# Substitutions in a minibinder against a RelE/ParE family toxin

The target was a type II toxin-antitoxin system RelE/ParE family toxin from Pseudomonadota.

Target sequence: MTDANPYKLRIPDELASFIRKLHPRIKKHVRYAFETILEDPYSGKALKDELEGLRTFRIKRYRVIYRINKKCSELEIVALGPRKNIYEDTFRIISK

Starting minibinder sequence: ETVEEVVTKAETKFQLNAIFDVDMSSIKSEKIKDRLTRRLNRIARRTIKKLRKWVKKNPNATAKEVRKFVRKLLKEFDKELKEALEEAKAQ

Folding the sequences together gives this model.
């Protein structure tokens, strides 16, 4: 066990609703991703350019986009979806 | 392991179970799914609040004592999730 403060997970209500409607097989992968990121926040790949400050974690053809807030010890899940659309969708979310 | 670590891990578990342990795929009505979603969110928030309140009232509790209370809460919580799903399916 590490001595570091454990991260709190922040999932927007809209995203939680989306996750609840996913096929059970996909939900298992998403849960694994969240648990992995919580245990090792830097396990995802750092994003660049307009998405700088965000990280991506791969689940087959899906991506979990998240932000690490060290000061608050929080992991904010920003977006989840297929690789094809996720980076455009994320940019739309953070540009609001 | 500190009391705060136990509490934070427990809160995460309540949150994740409320999202991932309830299979809505058999429910066809979007209205029923939305109602169930709101109920699941309430159950999770209430359980987390109950844990924090208990810890506040028991400032000398050890990490072991907090884990014991968390196990009791988890049993009640999982039962509430199952009941919520079964009631939604009956609609």
């Amino acid at each position: 066990m590490t001595d570091a403060n454990p991260y709190k997970l922040r999932i927007p209500d809209e995203l939680a609703s989306f996750i609840r409607k996913l096929h059970p097989r996909i939900k298992k992968h998403v849960r694994y991703a969240f648990e992995t990121i919580l245990e090792d926040p830097y396990s995802g790949k750092a994003l660049k350019d307009e998405l700088e400050g965000l990280r991506t974690f791969r689940i087959k053809r899906y991506r979990v986009i998240y932000r690490i807030n060290k000061k608050c010890s929080e992991l904010e899940i920003v977006a989840l979806g297929p690789r094809k659309n996720i980076y455009e969708d994320t940019f739309r979310i953070i540009s609001k | 392991e500190t009391v705060e670590e136990v509490v934070t891990k427990a809160e995460t578990k309540f949150q994740l179970n409320a999202i991932f342990d309830v299979d809505m795929s058999s429910i066809k009505s979007e209205k029923i799914k939305d109602r169930l979603t709101r109920r699941l969110n309430r159950i999770a928030r209430r359980t987390i609040k109950k844990l924090r309140k208990w810890v506040k009232k028991n400032p000398n509790a050890t990490a072991k004592e907090v884990r014991k209370f968390v196990r009791k809460l988890l049993k009640e919580f999982d039962k509430e999730l199952k009941e919520a799903l079964e009631e939604a399916k009956a609609q």

The structures and binding effects described here, however plausible, were computed rather than measured.

## The first helix and the N-terminus

In the first trial, introducing Ala18Ser into the binder increased its predicted affinity for the target. Position 18, in the binder's first helix, made a backbone hydrogen bond to target Arg20 both before and after, so the new hydroxyl offered no direct explanation.

The gain may have come from shifts around it. Binder Ile19 gained a backbone hydrogen bond to target Lys27, while binder Asp23 and Thr37 settled against target Pro24 and Arg20, respectively. In exchange, binder Gln15 lost its hydrogen bond to the backbone of target Leu9, and binder Ile19 lost contact with target Ala16. The Ala18Ser design became the parent, the running best on which the next substitution was made.

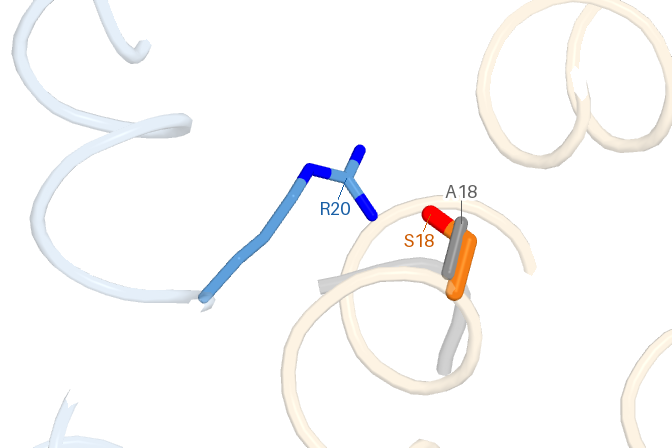
Ala18Ser beside target Arg20, with the old side chain in gray, the new one in orange and the target residue in blue. Only one of the repeated predictions is pictured each time, with dashes for its possible hydrogen bonds; only those that persist from model to model count as bonds in the text.

After Glu1Gln, the predicted affinity was about the same as the parent's. Neither residue made a lasting contact with the target from the binder's N-terminus, which probably explains why the charge mattered little. Binder Gln15 recovered its bond to target Leu9, without evident benefit, and the parent was kept.

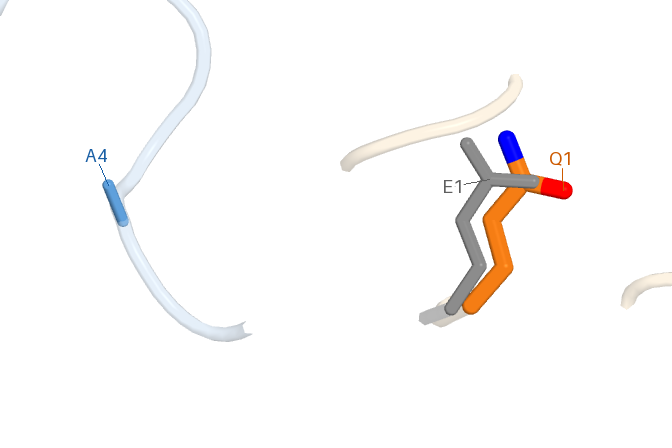
Glu1Gln, shown with target Ala4.

Asn17His weakened predicted binding. In the first helix, the asparagine had formed a hydrogen bond with target Arg31, whereas histidine only grazed that arginine. The bulkier ring may have been unable to place an acceptor where the amide could. The contacts of binder Ile19 with target Lys27 and binder Asp23 with target Pro24 also disappeared, and new ones to target Arg20 and Ala16 apparently did not compensate. Asn17 stayed.

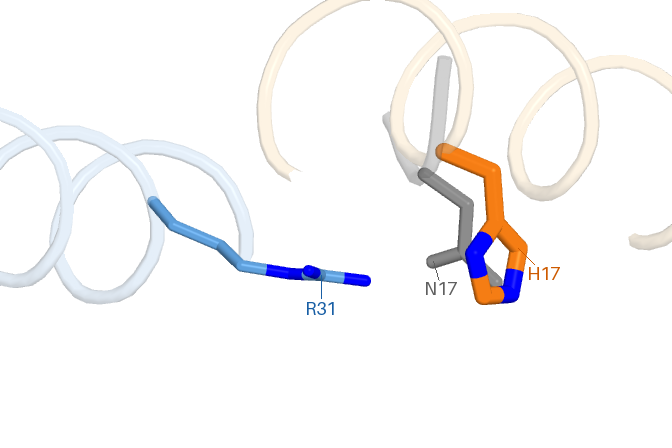
Asn17His next to target Arg31.

## The second helix opposite target Lys21

With Asp34Asn, the modelled complex seemed about as tightly bound as the parent. The aspartate, in the binder's second helix, had formed a salt bridge with target Lys21, and the similarly sized but neutral asparagine made a hydrogen bond instead. A negative charge therefore looked dispensable here, though removing it brought no advantage and the parent was retained.

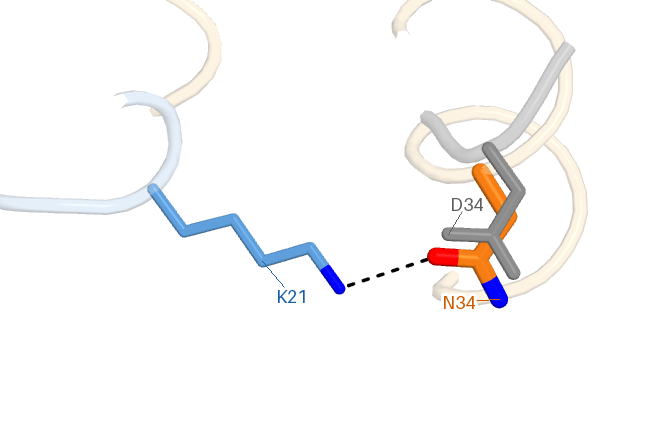
Asp34Asn beside target Lys21.

## The end of the first helix and the adjoining loop

Phe20Gly left the binder's predicted hold on the target looser than the parent's. From the end of the first helix, the phenylalanine had nestled against target Ile19, Lys27, Val30, Arg31 and Phe34, a surface where hydrophobic residues meet the long carbon stems of basic ones. Glycine kept only a faint contact with Lys27.

Binder Asp21 also lost its salt bridge to target Arg31. Binder Leu16 picked up contacts with target Arg31 and Phe34, but these apparently could not make up for the missing side chain. The substitution was dropped.

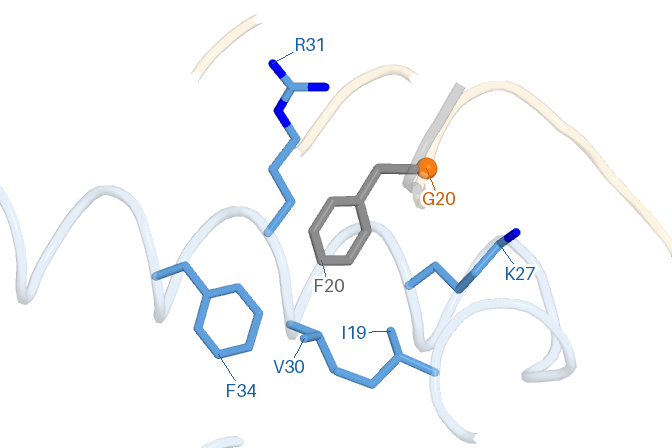
Phe20Gly among target Ile19, Lys27, Val30, Arg31 and Phe34.

Introducing Val22Arg into the binder decreased its predicted affinity. This loop position kept its backbone hydrogen bond to target Lys27, and other binder residues even gained contacts with target Ser17, Arg20 and Lys21, so the contacts did not explain the result. An extra positive charge may have been unwelcome on a binder facing so many lysines and arginines. Val22 was kept.

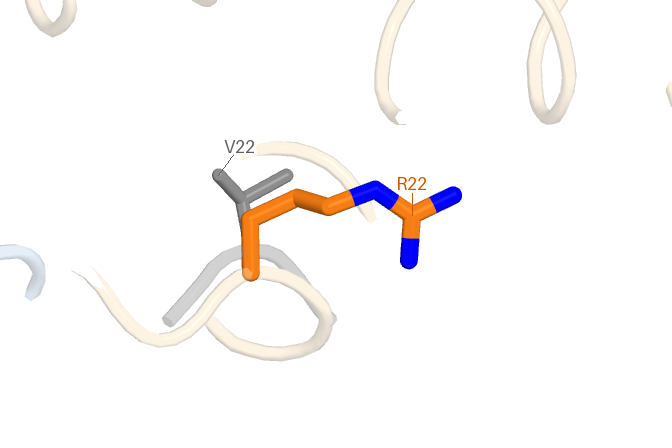
Val22Arg, with no target residue close enough to be drawn.

After Ile19Arg, the computed affinity was far lower than the parent's. The binder's isoleucine, in the first helix, had rested against target Ile19 and Arg20 and made a backbone hydrogen bond to target Lys27. Arginine gave these up, lay against target Ile11 and brought its positive charge close to target Arg20. Lost hydrophobic packing combined with repulsion was the likely cause of so large a drop, and the parent stood.

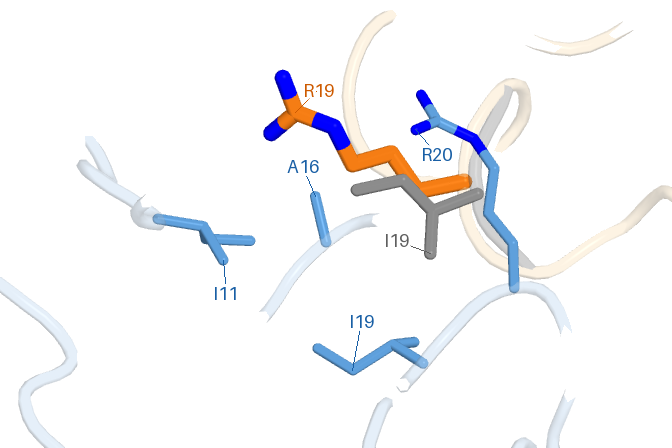
Binder Ile19Arg with target Ile11, Ala16, Ile19 and Arg20.

Met24Asn weakened binding in the model. Both residues leaned on target Arg20 from the binder's loop, but the short, polar asparagine probably covered the arginine's carbon stem less well than methionine did. Elsewhere, binder Ile19, Asp23 and Asp34 lost their respective contacts with target Lys27, Pro24 and Lys21, while the first helix gained contacts with target Leu9, Ile11 and Ala16. The cost may thus have extended beyond position 24, which remained methionine.

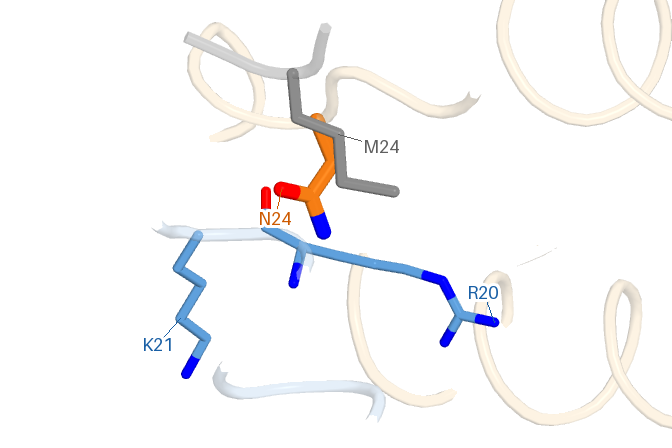
Met24Asn near target Arg20 and Lys21.

## The second helix beside target Ser17 and Arg20

With Thr37Ser, the modelled complex seemed more tightly bound than the parent. Threonine had packed against target Arg20 from the second helix. Serine, smaller by a methyl group, sat against target Ser17 and made a backbone hydrogen bond with Arg20.

The first helix responded too. Binder Ser18 added a hydrogen bond to target Arg20, Gln15 regained its bond to the backbone of target Leu9, and binder Ile19 reached target Ile11, although binder Asp23 let go of target Pro24. Removing the methyl may have let both helices seat more closely. Thr37Ser was carried forward with Ala18Ser as the new parent.

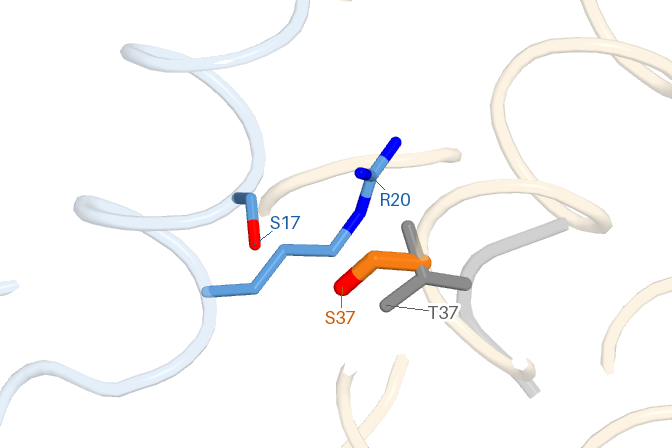
Thr37Ser beside target Ser17 and Arg20.

## Contacts with target Pro6 and Lys21

Glu5Ser left the binder's predicted hold about as it was in the new parent. Early in the first helix, glutamate had touched target Pro6, and serine did the same. That contact seemed to need neither a long side chain nor a charge, and the substitution was not adopted.

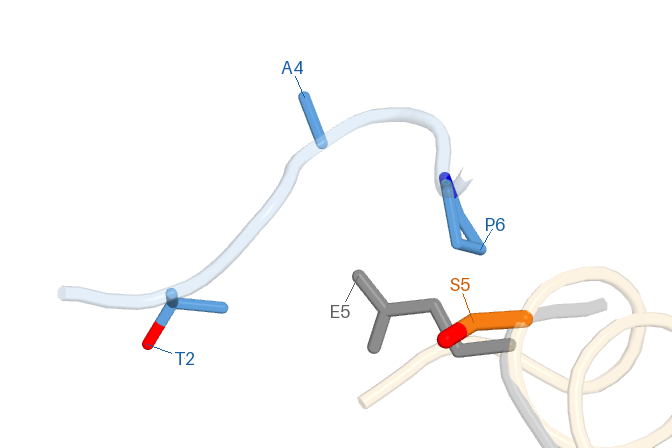
Glu5Ser with target Thr2, Ala4 and Pro6.

Introducing Glu5Leu into the binder left its expected affinity essentially unchanged. Leucine took the glutamate's place against target Pro6. A hydrophobic side chain is a natural partner for a proline ring, but this spot may have been too exposed to reward one. The parent kept Glu5.

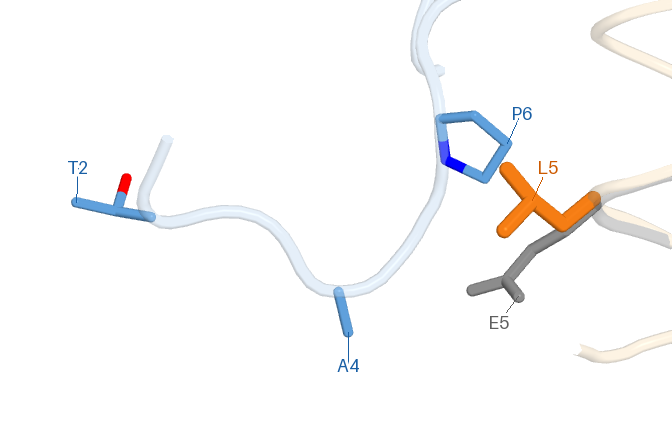
Glu5Leu with target Thr2, Ala4 and Pro6.

After Asp34Gln, the predicted affinity was about the same. The salt bridge from the second helix to target Lys21 gave way to a glancing contact. As in the asparagine trial, this suggested that the pairing contributed little, perhaps because water competes well for charged groups at a protein's surface. Asp34 remained.

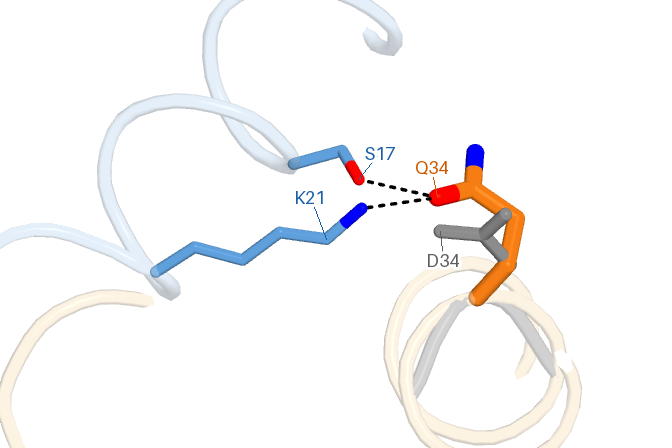
Asp34Gln near target Ser17 and Lys21.

## Along the face of the first helix

Phe20Met had no appreciable effect on predicted binding. Methionine covered the same target residues as phenylalanine had, namely Ile19, Lys27, Val30, Arg31 and Phe34, although binder Ile19 lost touch with target Ile11. Set beside the glycine trial, this implied that the site needed hydrophobic bulk but not necessarily an aromatic ring. Phe20 was retained.

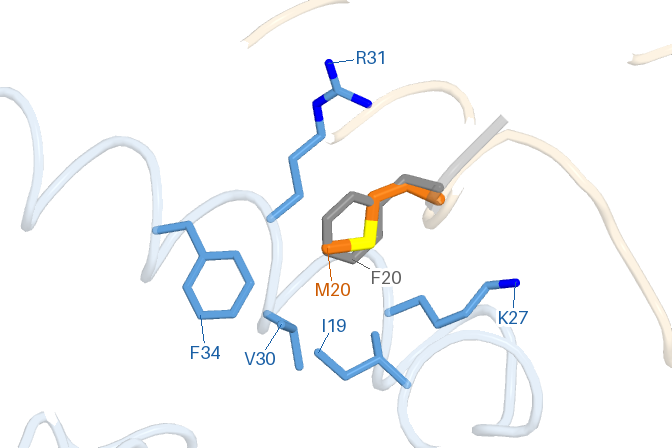
Phe20Met among target Ile19, Lys27, Val30, Arg31 and Phe34.

With Glu5Gln, the computed complex seemed about as tightly bound as before. Glutamine lay against target Pro6 just as glutamate had. Acidic, small polar, hydrophobic and amide side chains had now all fared alike here, suggesting a contact with little chemical preference. The parent did not change.

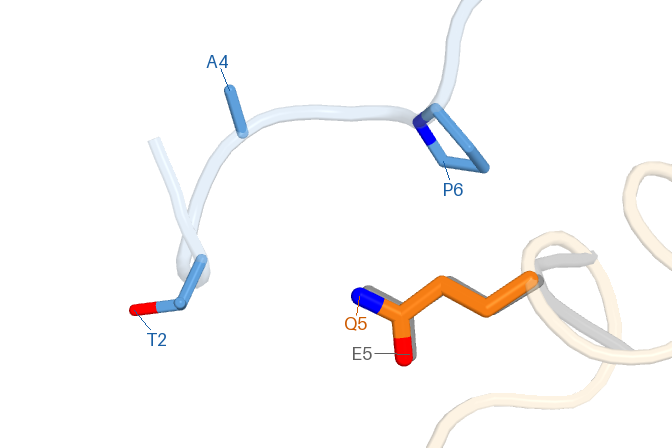
Glu5Gln with target Thr2, Ala4 and Pro6.

Ile19Leu left the predicted hold on the target much as it was. Leucine kept the isoleucine's packing against target Ala16 and Arg20, but lost contact with target Ile11 and Ile19, along with the backbone hydrogen bond to target Lys27. Binder Lys9 meanwhile came to rest on target Pro6. Given the arginine result, an uncharged, hydrophobic side chain seemed to matter more than the exact set of contacts. The parent kept its isoleucine.

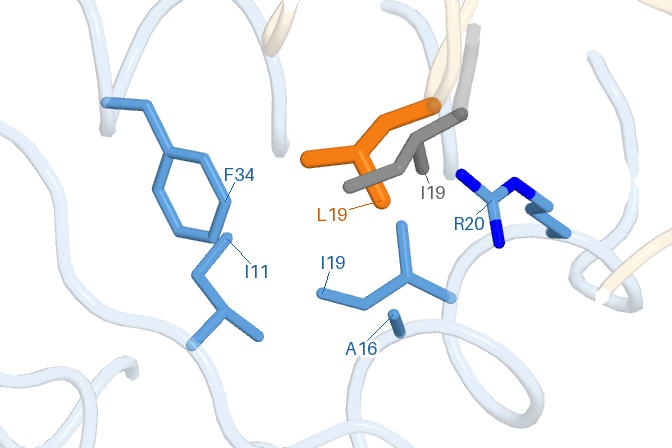
Binder Ile19Leu with target Ile11, Ala16, Ile19, Arg20 and Phe34.

Introducing Gln15Glu into the binder left its predicted affinity about unchanged. Glutamine had formed a hydrogen bond with the backbone of target Leu9, whereas glutamate, which lacks the amide donor, only brushed target Leu9 and Ile11. That bond had come and gone in earlier trials without tracking the outcome, so it was probably a minor contributor. The substitution was set aside.

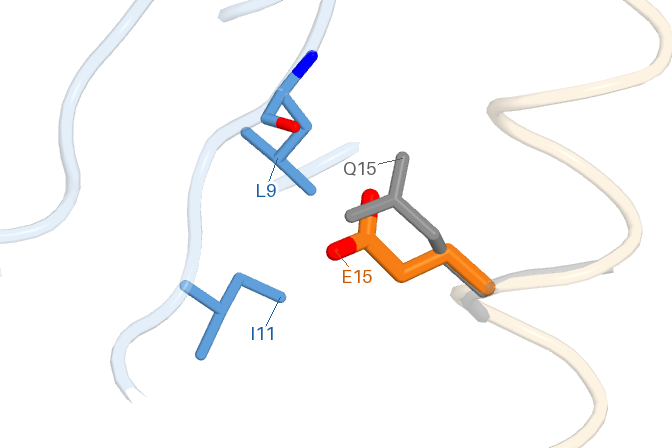
Gln15Glu beside target Leu9 and Ile11.

## The interface as a whole

The best design overall was Ala18Ser + Thr37Ser. It was predicted to bind far better than the starting minibinder, and its interface was modelled with confidence.

Final sequence: ETVEEVVTKAETKFQLNSIFDVDMSSIKSEKIKDRLSRRLNRIARRTIKKLRKWVKKNPNATAKEVRKFVRKLLKEFDKELKEALEEAKAQ

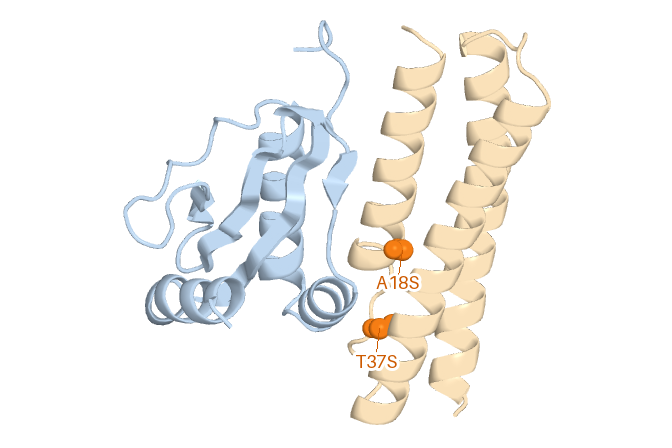
The final complex, with the target in pale blue, the binder in pale orange and the side chains from Ala18Ser + Thr37Ser as orange spheres.

The predictions favored a binder anchored by hydrophobic side chains at positions 19 and 20. Isoleucine or leucine served at 19, against target Ala16 and Arg20, and phenylalanine or methionine served at 20, on the patch around target Ile19, Val30 and Phe34. Near these anchors, the models preferred asparagine to histidine at binder position 17, where it bonded to target Arg31, and favored keeping Val22 and Met24 in the loop.

Target Arg20 was the other focus, surrounded by binder Ser18, Ile19, Met24, Ser37, Leu40 and Asn41. Both predicted gains came from placing a small, polar serine beside it, at positions 18 and 37. Binder positions 1, 5, 15 and 34 tolerated every substitution tried and offered no gain.

The predictions argued against stripping the side chain from position 20, replacing Met24 with a short polar residue, or putting arginine at position 22. Above all, they disfavored arginine at position 19, where a positive charge next to target Arg20 took the place of a hydrophobic anchor.